Binding a strand edge on an archaeal oxidoreductase family protein

An exposed strand edge offers backbone hydrogen bonds that water can also satisfy, so a binder has to pair with it while accommodating the greasy and charged side chains around it. That is the problem posed by this 2-oxoacid:acceptor oxidoreductase family protein from a Thermoplasmatota archaeon, possibly a single domain of it. The binder is a 63-residue miniprotein. All structures and binding outcomes here are computed, and none has been measured.

Target sequence: MIKIRIGGWAGQGTVRAGTILGRSLSIEQGYHVVQQRSYSAAVRSGIAYSDVIADKKELDELVIDTPNYLLVMYQNTLDEWEDTAKKVDVLIVDSSRVENVPEIPGKIYEVPAGKIAEDIGTAKAANVVLLGSLARVSEKIDIDMLKKTVREEFPEKYTELNIEALEKGFEEVSDRE

Starting binder: MSKKYKYRLTMIAMKRDKKGKLEPLILKSYAKDLEDAKKQMRKLRRKARSKGYNVSALLLEKI

Predicted starting complex, target first:
């Protein structure tokens, strides 16, 4: 079972990233997938998340208690989820926006996702950069299948930018000490 | 007195047609709570399989 939380700001990018991931794992990699999204009026700071649960076996799981992988784009999101971050196997942070990362038992990776997305030409690609980084650090997520999903599901003007974002995220993610 | 549903389930099941293009099946259901949502998910999964679709993504939304 793979449990992934993508944390971001209230906006279109977190939902889009979750959609790409969930469809790639299900259609291209044959996982059974359950997705959940926040519409968190209770978190008035505008924090949003997309949760993806995947397994080769059928599962009755609908919600994540503790994710295996936590992807975080903003410092305030990491601060809100510090207790969760201490329980995950892997934390991936956007180093262009997250400065202070707590010590955790799991592994910490970083990628300058916001800066990479800006250099590519669209700030909206930052979440897709994080997906590329996730594929680098997880053996169960195939970068080529993520690319195939982007080409098939999002064929419009941003396809090549999103492919570049995936590749840059995969290539440029690094251990945080 | 009628009960309000708290969750919406959307199952997007996919298979490839003869030309290799994705053919979607979109199934929707509602649930009163998470335990009911598990039952609804199993029903949607069975329905998709009876139509020849492999398991795809289930989206759970709180409403």
């Amino acid at each position: 079972m793979i449990k992934i939380r993508i944390g971001g700001w209230a906006g279109q990018g977190t939902v889009r990233a979750g959609t790409i991931l969930g469809r790639s794992l299900s259609i291209e990699q044959g996982y059974h997938v359950v997705q959940q999204r926040s519409y968190s009026a209770a978190v008035r700071s505008g924090i949003a998340y997309s949760d993806v649960i995947a397994d080769k076996k059928e599962l009755d799981e609908l919600v994540i208690d503790t994710p295996n992988y936590l992807l975080v784009m903003y410092q305030n999101t990491l601060d809100e989820w510090e207790d969760t971050a201490k329980k995950v196997d892997v934390l991936i942070v956007d180093s262009s926006r997250v400065e202070n990362v707590p010590e955790i038992p799991g592994k910490i990776y970083e990628v300058p996702a916001g800066k990479i997305a800006e250099d590519i030409g669209t700030a909206k690609a930052a979440n897709v950069v994080l997906l590329g980084s996730l594929a680098r650090v997880s053996e169960k997520i195939d970068i080529d299948m993520l690319k195939k999903t982007v080409r098939e599901e999002f064929p419009e003007k941003y396809t090549e930018l999103n492919i570049e974002a995936l590749e840059k995220g995969f290539e440029e993610v690094s251990d945080r000490e | 007195m009628s009960k309000k549903y708290k969750y919406r389930l959307t199952m997007i099941a996919m298979k490839r047609d003869k030309k290799g293009k994705l053919e979607p099946l979109i199934l929707k259901s509602y649930a009163k709570d998470l335990e009911d949502a598990k039952k609804q998910m199993r029903k949607l999964r069975r329905k998709a399989r009876s139509k020849g679709y492999n398991v795809s993504a289930l989206l759970l939304e709180k409403i």

At the start, L58 and L60 in the binder's third strand pair through their backbones with target V33 and Q35. Binder M14 and L22 rest on I27 in a target helix, while binder R16 forms salt bridges with target E28 and E152. The binder's helix faces an acidic target loop containing E58 and D60. All mutations are in the binder.

The L22R/A37N/A57K variant is predicted to engage the target less strongly than the starting design. Binder R22 gains salt bridges to target E28, E152 and E153, but binder R16 loses its bridge to E152. On the helix, binder N37 leans on target L62 as binder K38 leaves it. Binder K57 hydrogen-bonds to target Q35 but brings a positive charge close to target R23. That repulsion may offset the gains, though no mutation is tested separately. The starting design stays.

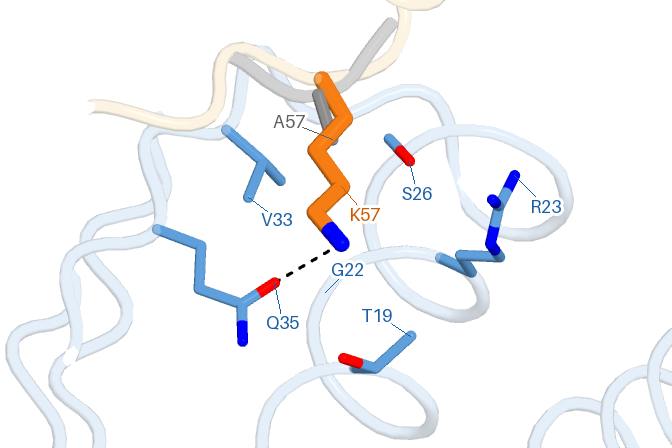
A57K near target G22, R23, V33 and Q35, with the old side chain gray, the new one orange and target residues blue. Only one of the repeated predictions is pictured each time, with dashes for its possible hydrogen bonds; the description keeps to bonds found in a majority of the models.

Should A57V be made alone, recognition of the target is expected to improve. Valine sits against target V33 just as alanine does. Its branched side chain favors strand geometry and offers more nonpolar surface without adding charge, which plausibly explains the gain. A57V is carried forward.

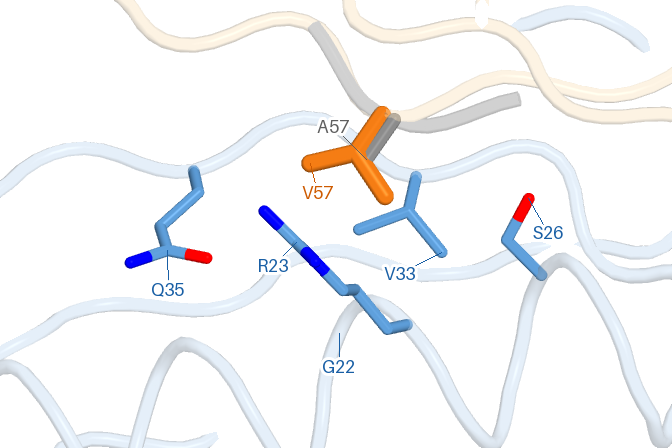
A57V with target R23, S26, V33 and Q35.

Relative to the best design so far, I12W/V55H strengthens the predicted association. In the binder's first strand, W12 lies against target R23, which isoleucine only grazes. Binder H55 trades valine's contacts with target S26 and G30 for a hydrogen bond to the S26 backbone and contact with I27. Binder V57 now reaches R23 too. Fuller coverage of the target helix may help, but the credit cannot be divided. Both mutations are kept.

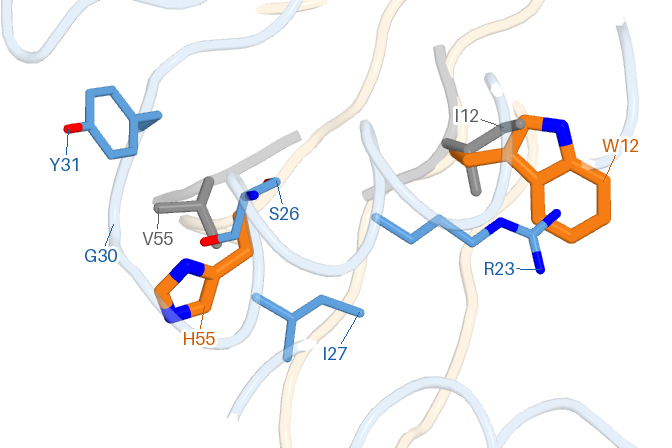
V55H and I12W with target R23, S26, I27 and G30.

Engineered into the best design so far, R8K/A13V/S56A greatly loosens modelled binding. Binder positions 8 and 13 have no lasting contact with the target before or after, and position 56 keeps its backbone hydrogen bond to target S26. The contacts do not explain the loss, and the mutations are dropped.

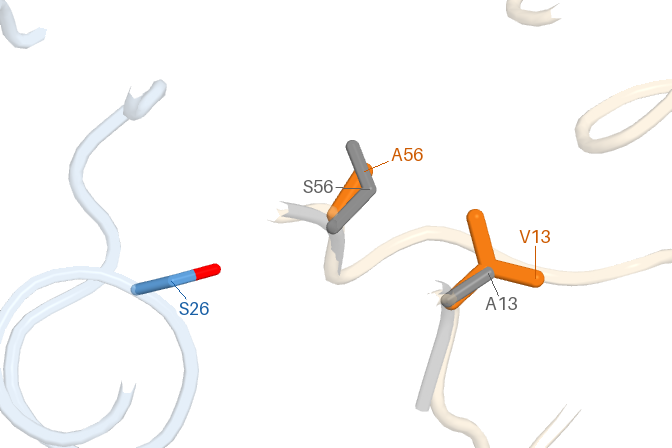
S56A and A13V with target S26.

In the K15R variant, the computed interaction is essentially preserved. This first-strand position keeps its positive charge, and neither side chain settles on the target, so little change is unsurprising. The binder retains K15.

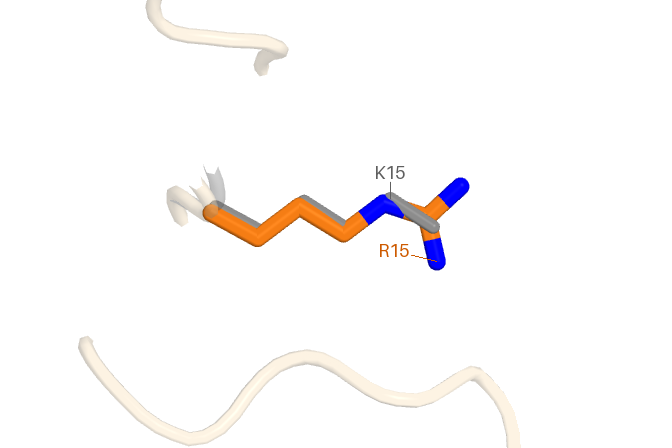
K15R, with no target residue close enough to be drawn.

Introducing L58F/E61L lowers the binder's predicted affinity. Binder F58 keeps leucine's backbone pairing and its contact with target V34. Binder L61 touches target Y39 as well as R37, and binder V57 gains Q35, so the contacts give no obvious cause. The ring may fit poorly, or removing an acid beside target R37 may be costly. Neither mutation is kept.

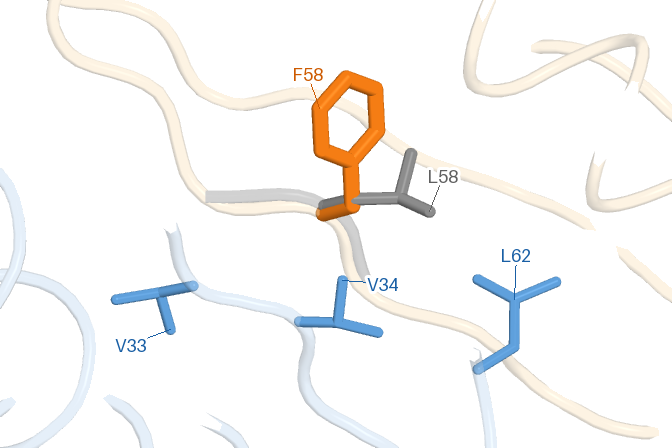
L58F with target V33, V34 and L62.

The L58I variant is predicted to engage the target about as strongly as the best design so far. Isoleucine maintains the backbone pairing but loses contact with target V34. Elsewhere, binder V57 gains target Q35 and binder R45 no longer packs against target E58. The pairing apparently tolerates a differently branched aliphatic residue. Binder L58 stays.

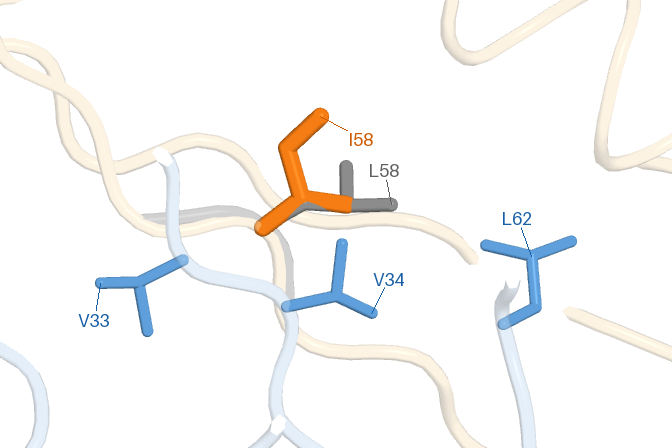
L58I with target V33, V34 and L62.

Should R16K/R49N/L58D be made, recognition is expected to deteriorate sharply. Binder K16 loses arginine's salt bridges to target E28 and E152 while remaining near the like charge of target K148. Binder N49 gives up the bridge to target E58, and binder M41 leaves target D60. Binder D58 still pairs with the strand but sets a carboxylate against nonpolar target V34, probably paying to shed water. Any of these could contribute, and the design is discarded.

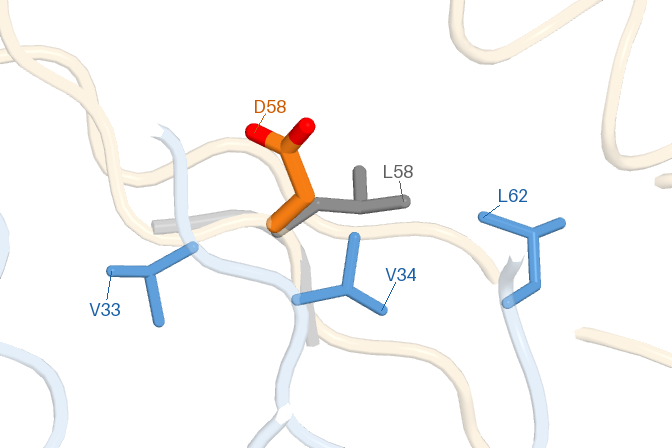
L58D with target V33, V34 and L62.

Relative to the best design so far, S56V/V57S/L59N greatly weakens the predicted association. Binder V56 retains the backbone bond to target S26. Binder S57 keeps target V33 but loses R23, and binder N59 only brushes Q35 and R37, where leucine rests firmly. Losing nonpolar cover along the paired strands is a likely cause, although the effects are not separated. None is adopted.

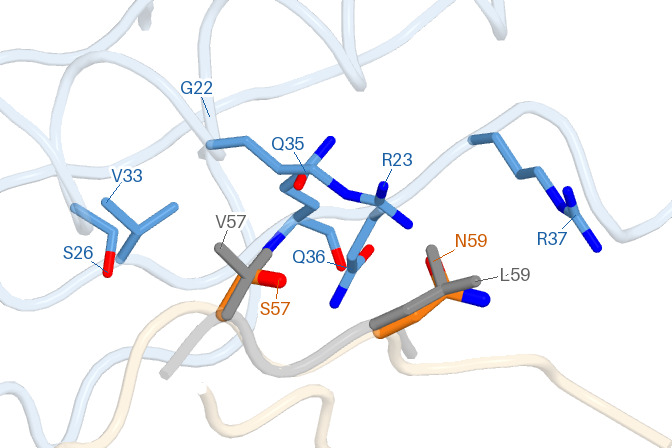
V57S and L59N with target R23, V33, Q35 and R37.

Engineered alone into the best design so far, S56A roughly preserves modelled binding. The hydrogen bond to target S26 uses the binder's backbone, so it survives without the serine hydroxyl. The large loss with R8K/A13V/S56A therefore probably involves R8K, A13V or the combination. The binder keeps S56.

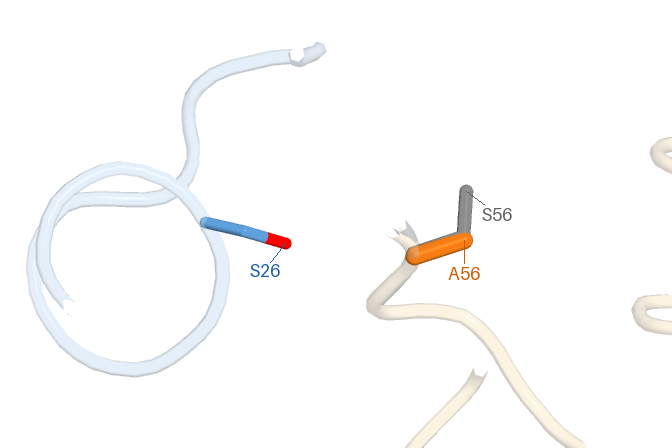
S56A with target S26.

In the K62R variant, the computed interaction is about the same. At this end of the binder's third strand, lysine and arginine carry the same charge and both merely skim target Y39. The mutation is not taken up.

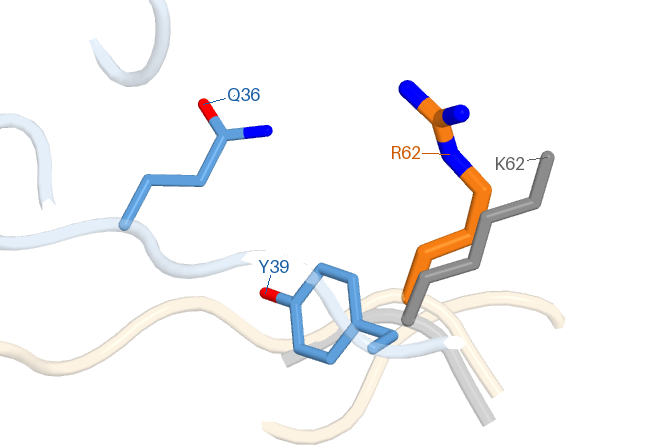
K62R with target Q36 and Y39.

Introducing K38L/K62Y leaves predicted affinity about where it is. Binder L38 touches target D60 in addition to L62, and binder Y62 makes fuller contact with target Y39 than lysine does. The extra packing brings no evident benefit, and both lysines stay.

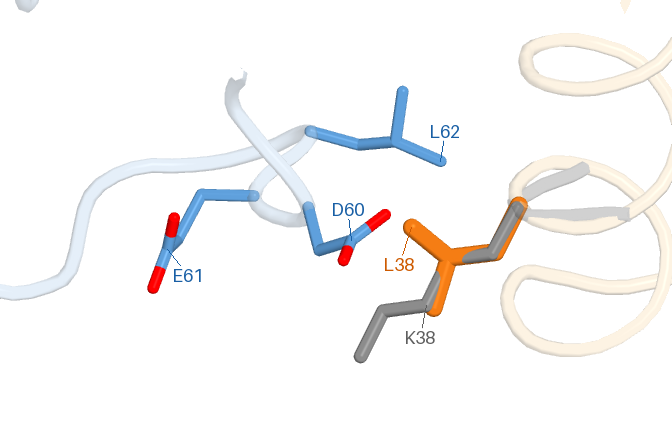
K38L with target D60, E61 and L62.

The W12V/I26T/H55N variant is predicted to engage the target about as strongly as the best design so far. Binder V12 loses target R23, and binder position 26 remains off the interface. Binder N55 hydrogen-bonds to the backbone of target G30 instead of S26, and both it and binder L22 lose target I27. The contacts do not explain this tolerance, which cautions against treating W12 or H55 as essential. The best design so far is unchanged.

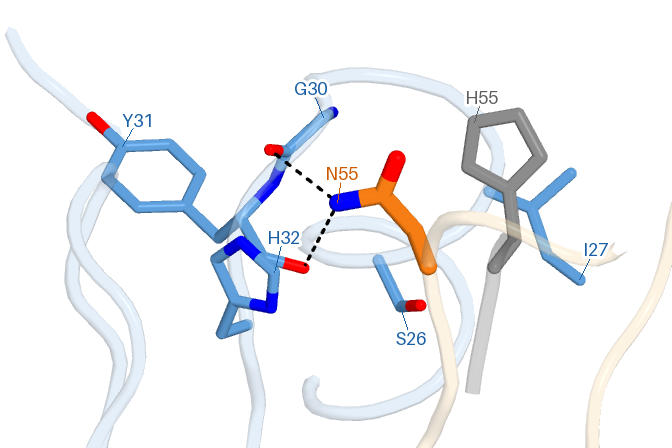
H55N with target S26, I27 and G30.

Should M14F/R45T/R49K be made, recognition is expected to improve. Binder F14 spans target R23 and I27, where methionine reaches only I27. On the binder's helix, T45 and K49 lose steady target contact, including the salt bridges to E58, and R42 loses its bridge to target D60. Binder K38 gains packing and a hydrogen bond to the D60 backbone, while binder M41 moves from target D60 and L62 to V34.

An aromatic ring suits both the flat guanidinium of arginine and the hydrocarbon of isoleucine, whereas exposed salt bridges compete with water and may be worth little. Either the ring or the rearranged helix contacts could account for the gain. All three mutations are carried forward.

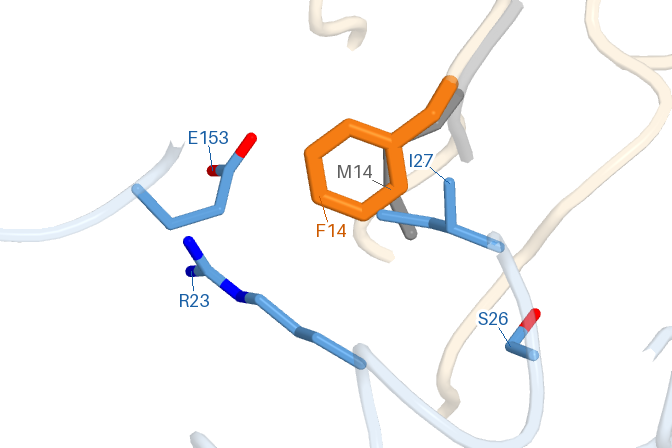
M14F with target R23, S26, I27 and E153.

Relative to the best design so far, R42Q/V57A weakens the predicted association. Binder Q42 gives up only a glancing contact with target E58, and binder M41 shifts from target V34 to L62. Binder A57 keeps target V33 but no longer reaches R23. This agrees with the earlier advantage of valine, though R42Q may contribute. Both mutations are dropped.

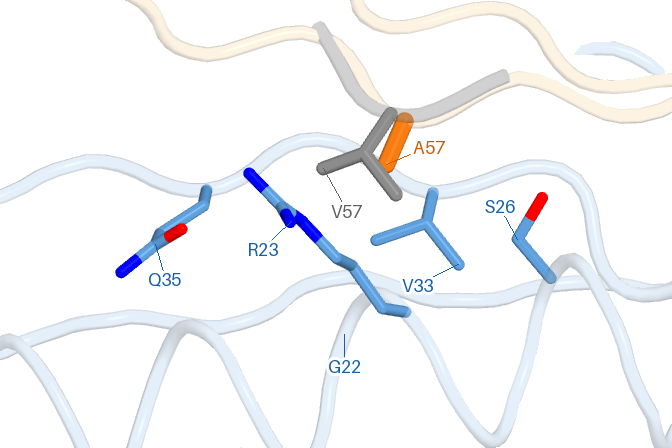
V57A with target R23, S26, V33 and Q35.

Engineered into the best design so far, M41N approximately preserves modelled binding. Asparagine on the binder's helix loses methionine's contact with target V34 and only grazes target L59 and L62, suggesting that this packing contributes little. Binder M41 is retained.

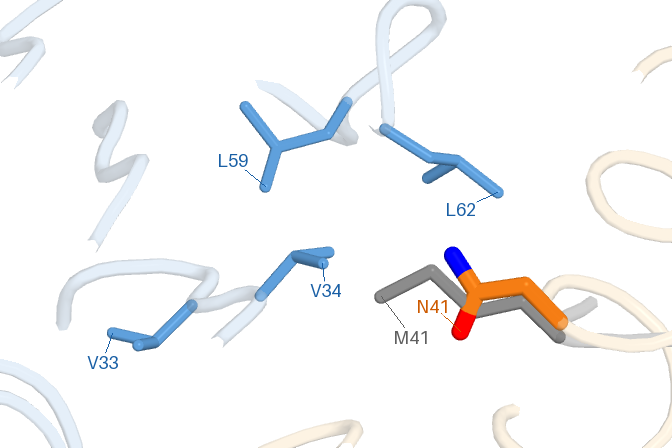
M41N with target V33, V34, L59 and L62.

In the S2P/K38A/S56A variant, the computed interaction is largely unchanged. Binder position 2 lies in a loop off the interface, and binder A56 keeps the backbone bond to target S26. Binder A38 still touches target D60 and L62 but loses lysine's hydrogen bond. Binder R42 regains its salt bridge to D60, perhaps compensating. These mutations are not kept.

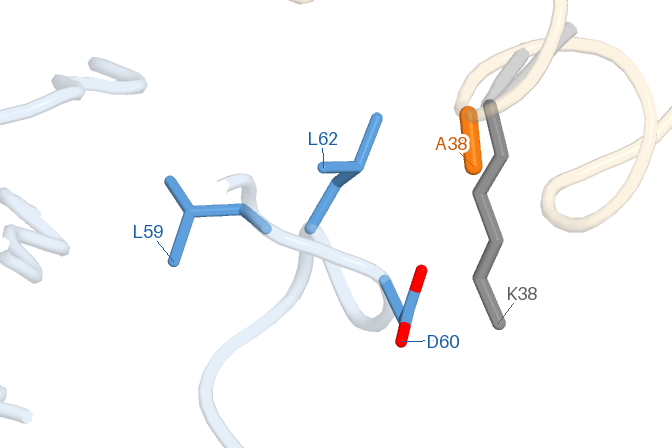
K38A with target L59, D60 and L62.

Introducing L25K/K38A/M41N keeps predicted affinity about level. Binder position 25, in the second strand, has no steady target contact either way. Binder A38 retains target D60 but loses the hydrogen bond and L62, binder N41 only brushes target V34, L59 and L62, and binder R42 again bridges to D60. The helix seems to have several comparable ways of meeting this loop. The design is not adopted.

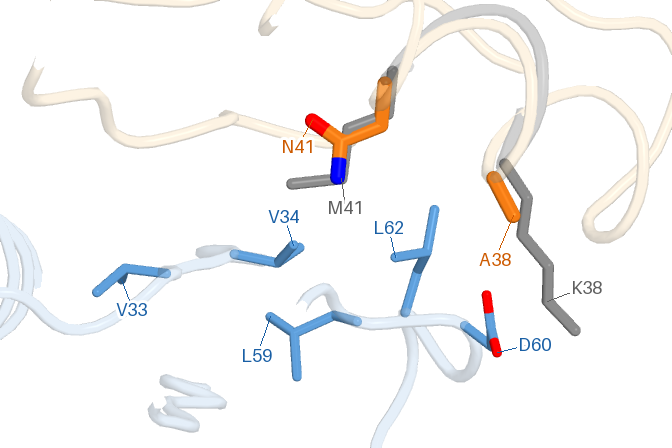
K38A and M41N with target V34, L59, D60 and L62.

The best design overall carries I12W/M14F/R45T/R49K/V55H/A57V. It is predicted to bind far better than the starting design, and its interface is modelled with confidence.

Final binder: MSKKYKYRLTMWAFKRDKKGKLEPLILKSYAKDLEDAKKQMRKLTRKAKSKGYNHSVLLLEKI

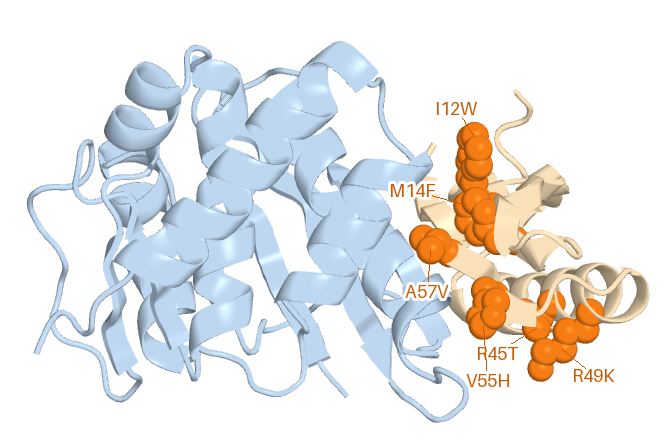
The whole final complex, with the target pale blue, the binder pale orange and side chains that differ from the start as orange spheres.

For this target, the predictions favor a binder strand that pairs with V33 and Q35 through the backbone of binder positions 58 and 60 and carries nonpolar side chains. Valine at binder 57 has the clearest support, since it improves on alanine in isolation. Leucine or isoleucine suits binder 58, and the best design keeps leucines at 59 and 60. Lysine or serine at 57, aspartate or phenylalanine at 58 and asparagine at 59 are best avoided, although each appears only in a losing combination.

Over the target helix, the predictions favor covering R23 and I27, with phenylalanine at binder 14 a plausible contributor. Tryptophan at binder 12 and histidine at 55 help as a pair but appear replaceable. Arginine at binder 16, facing target E28 and E152, is worth keeping, with the caveat that it is never changed alone. The acidic target loop seems less demanding: binder 38 and 41 tolerate different side chains, and the salt bridges to target E58 can be given up. Added salt bridges are no guarantee of a predicted gain, and positions off the interface, such as binder 8 and 13, should not be assumed safe to change.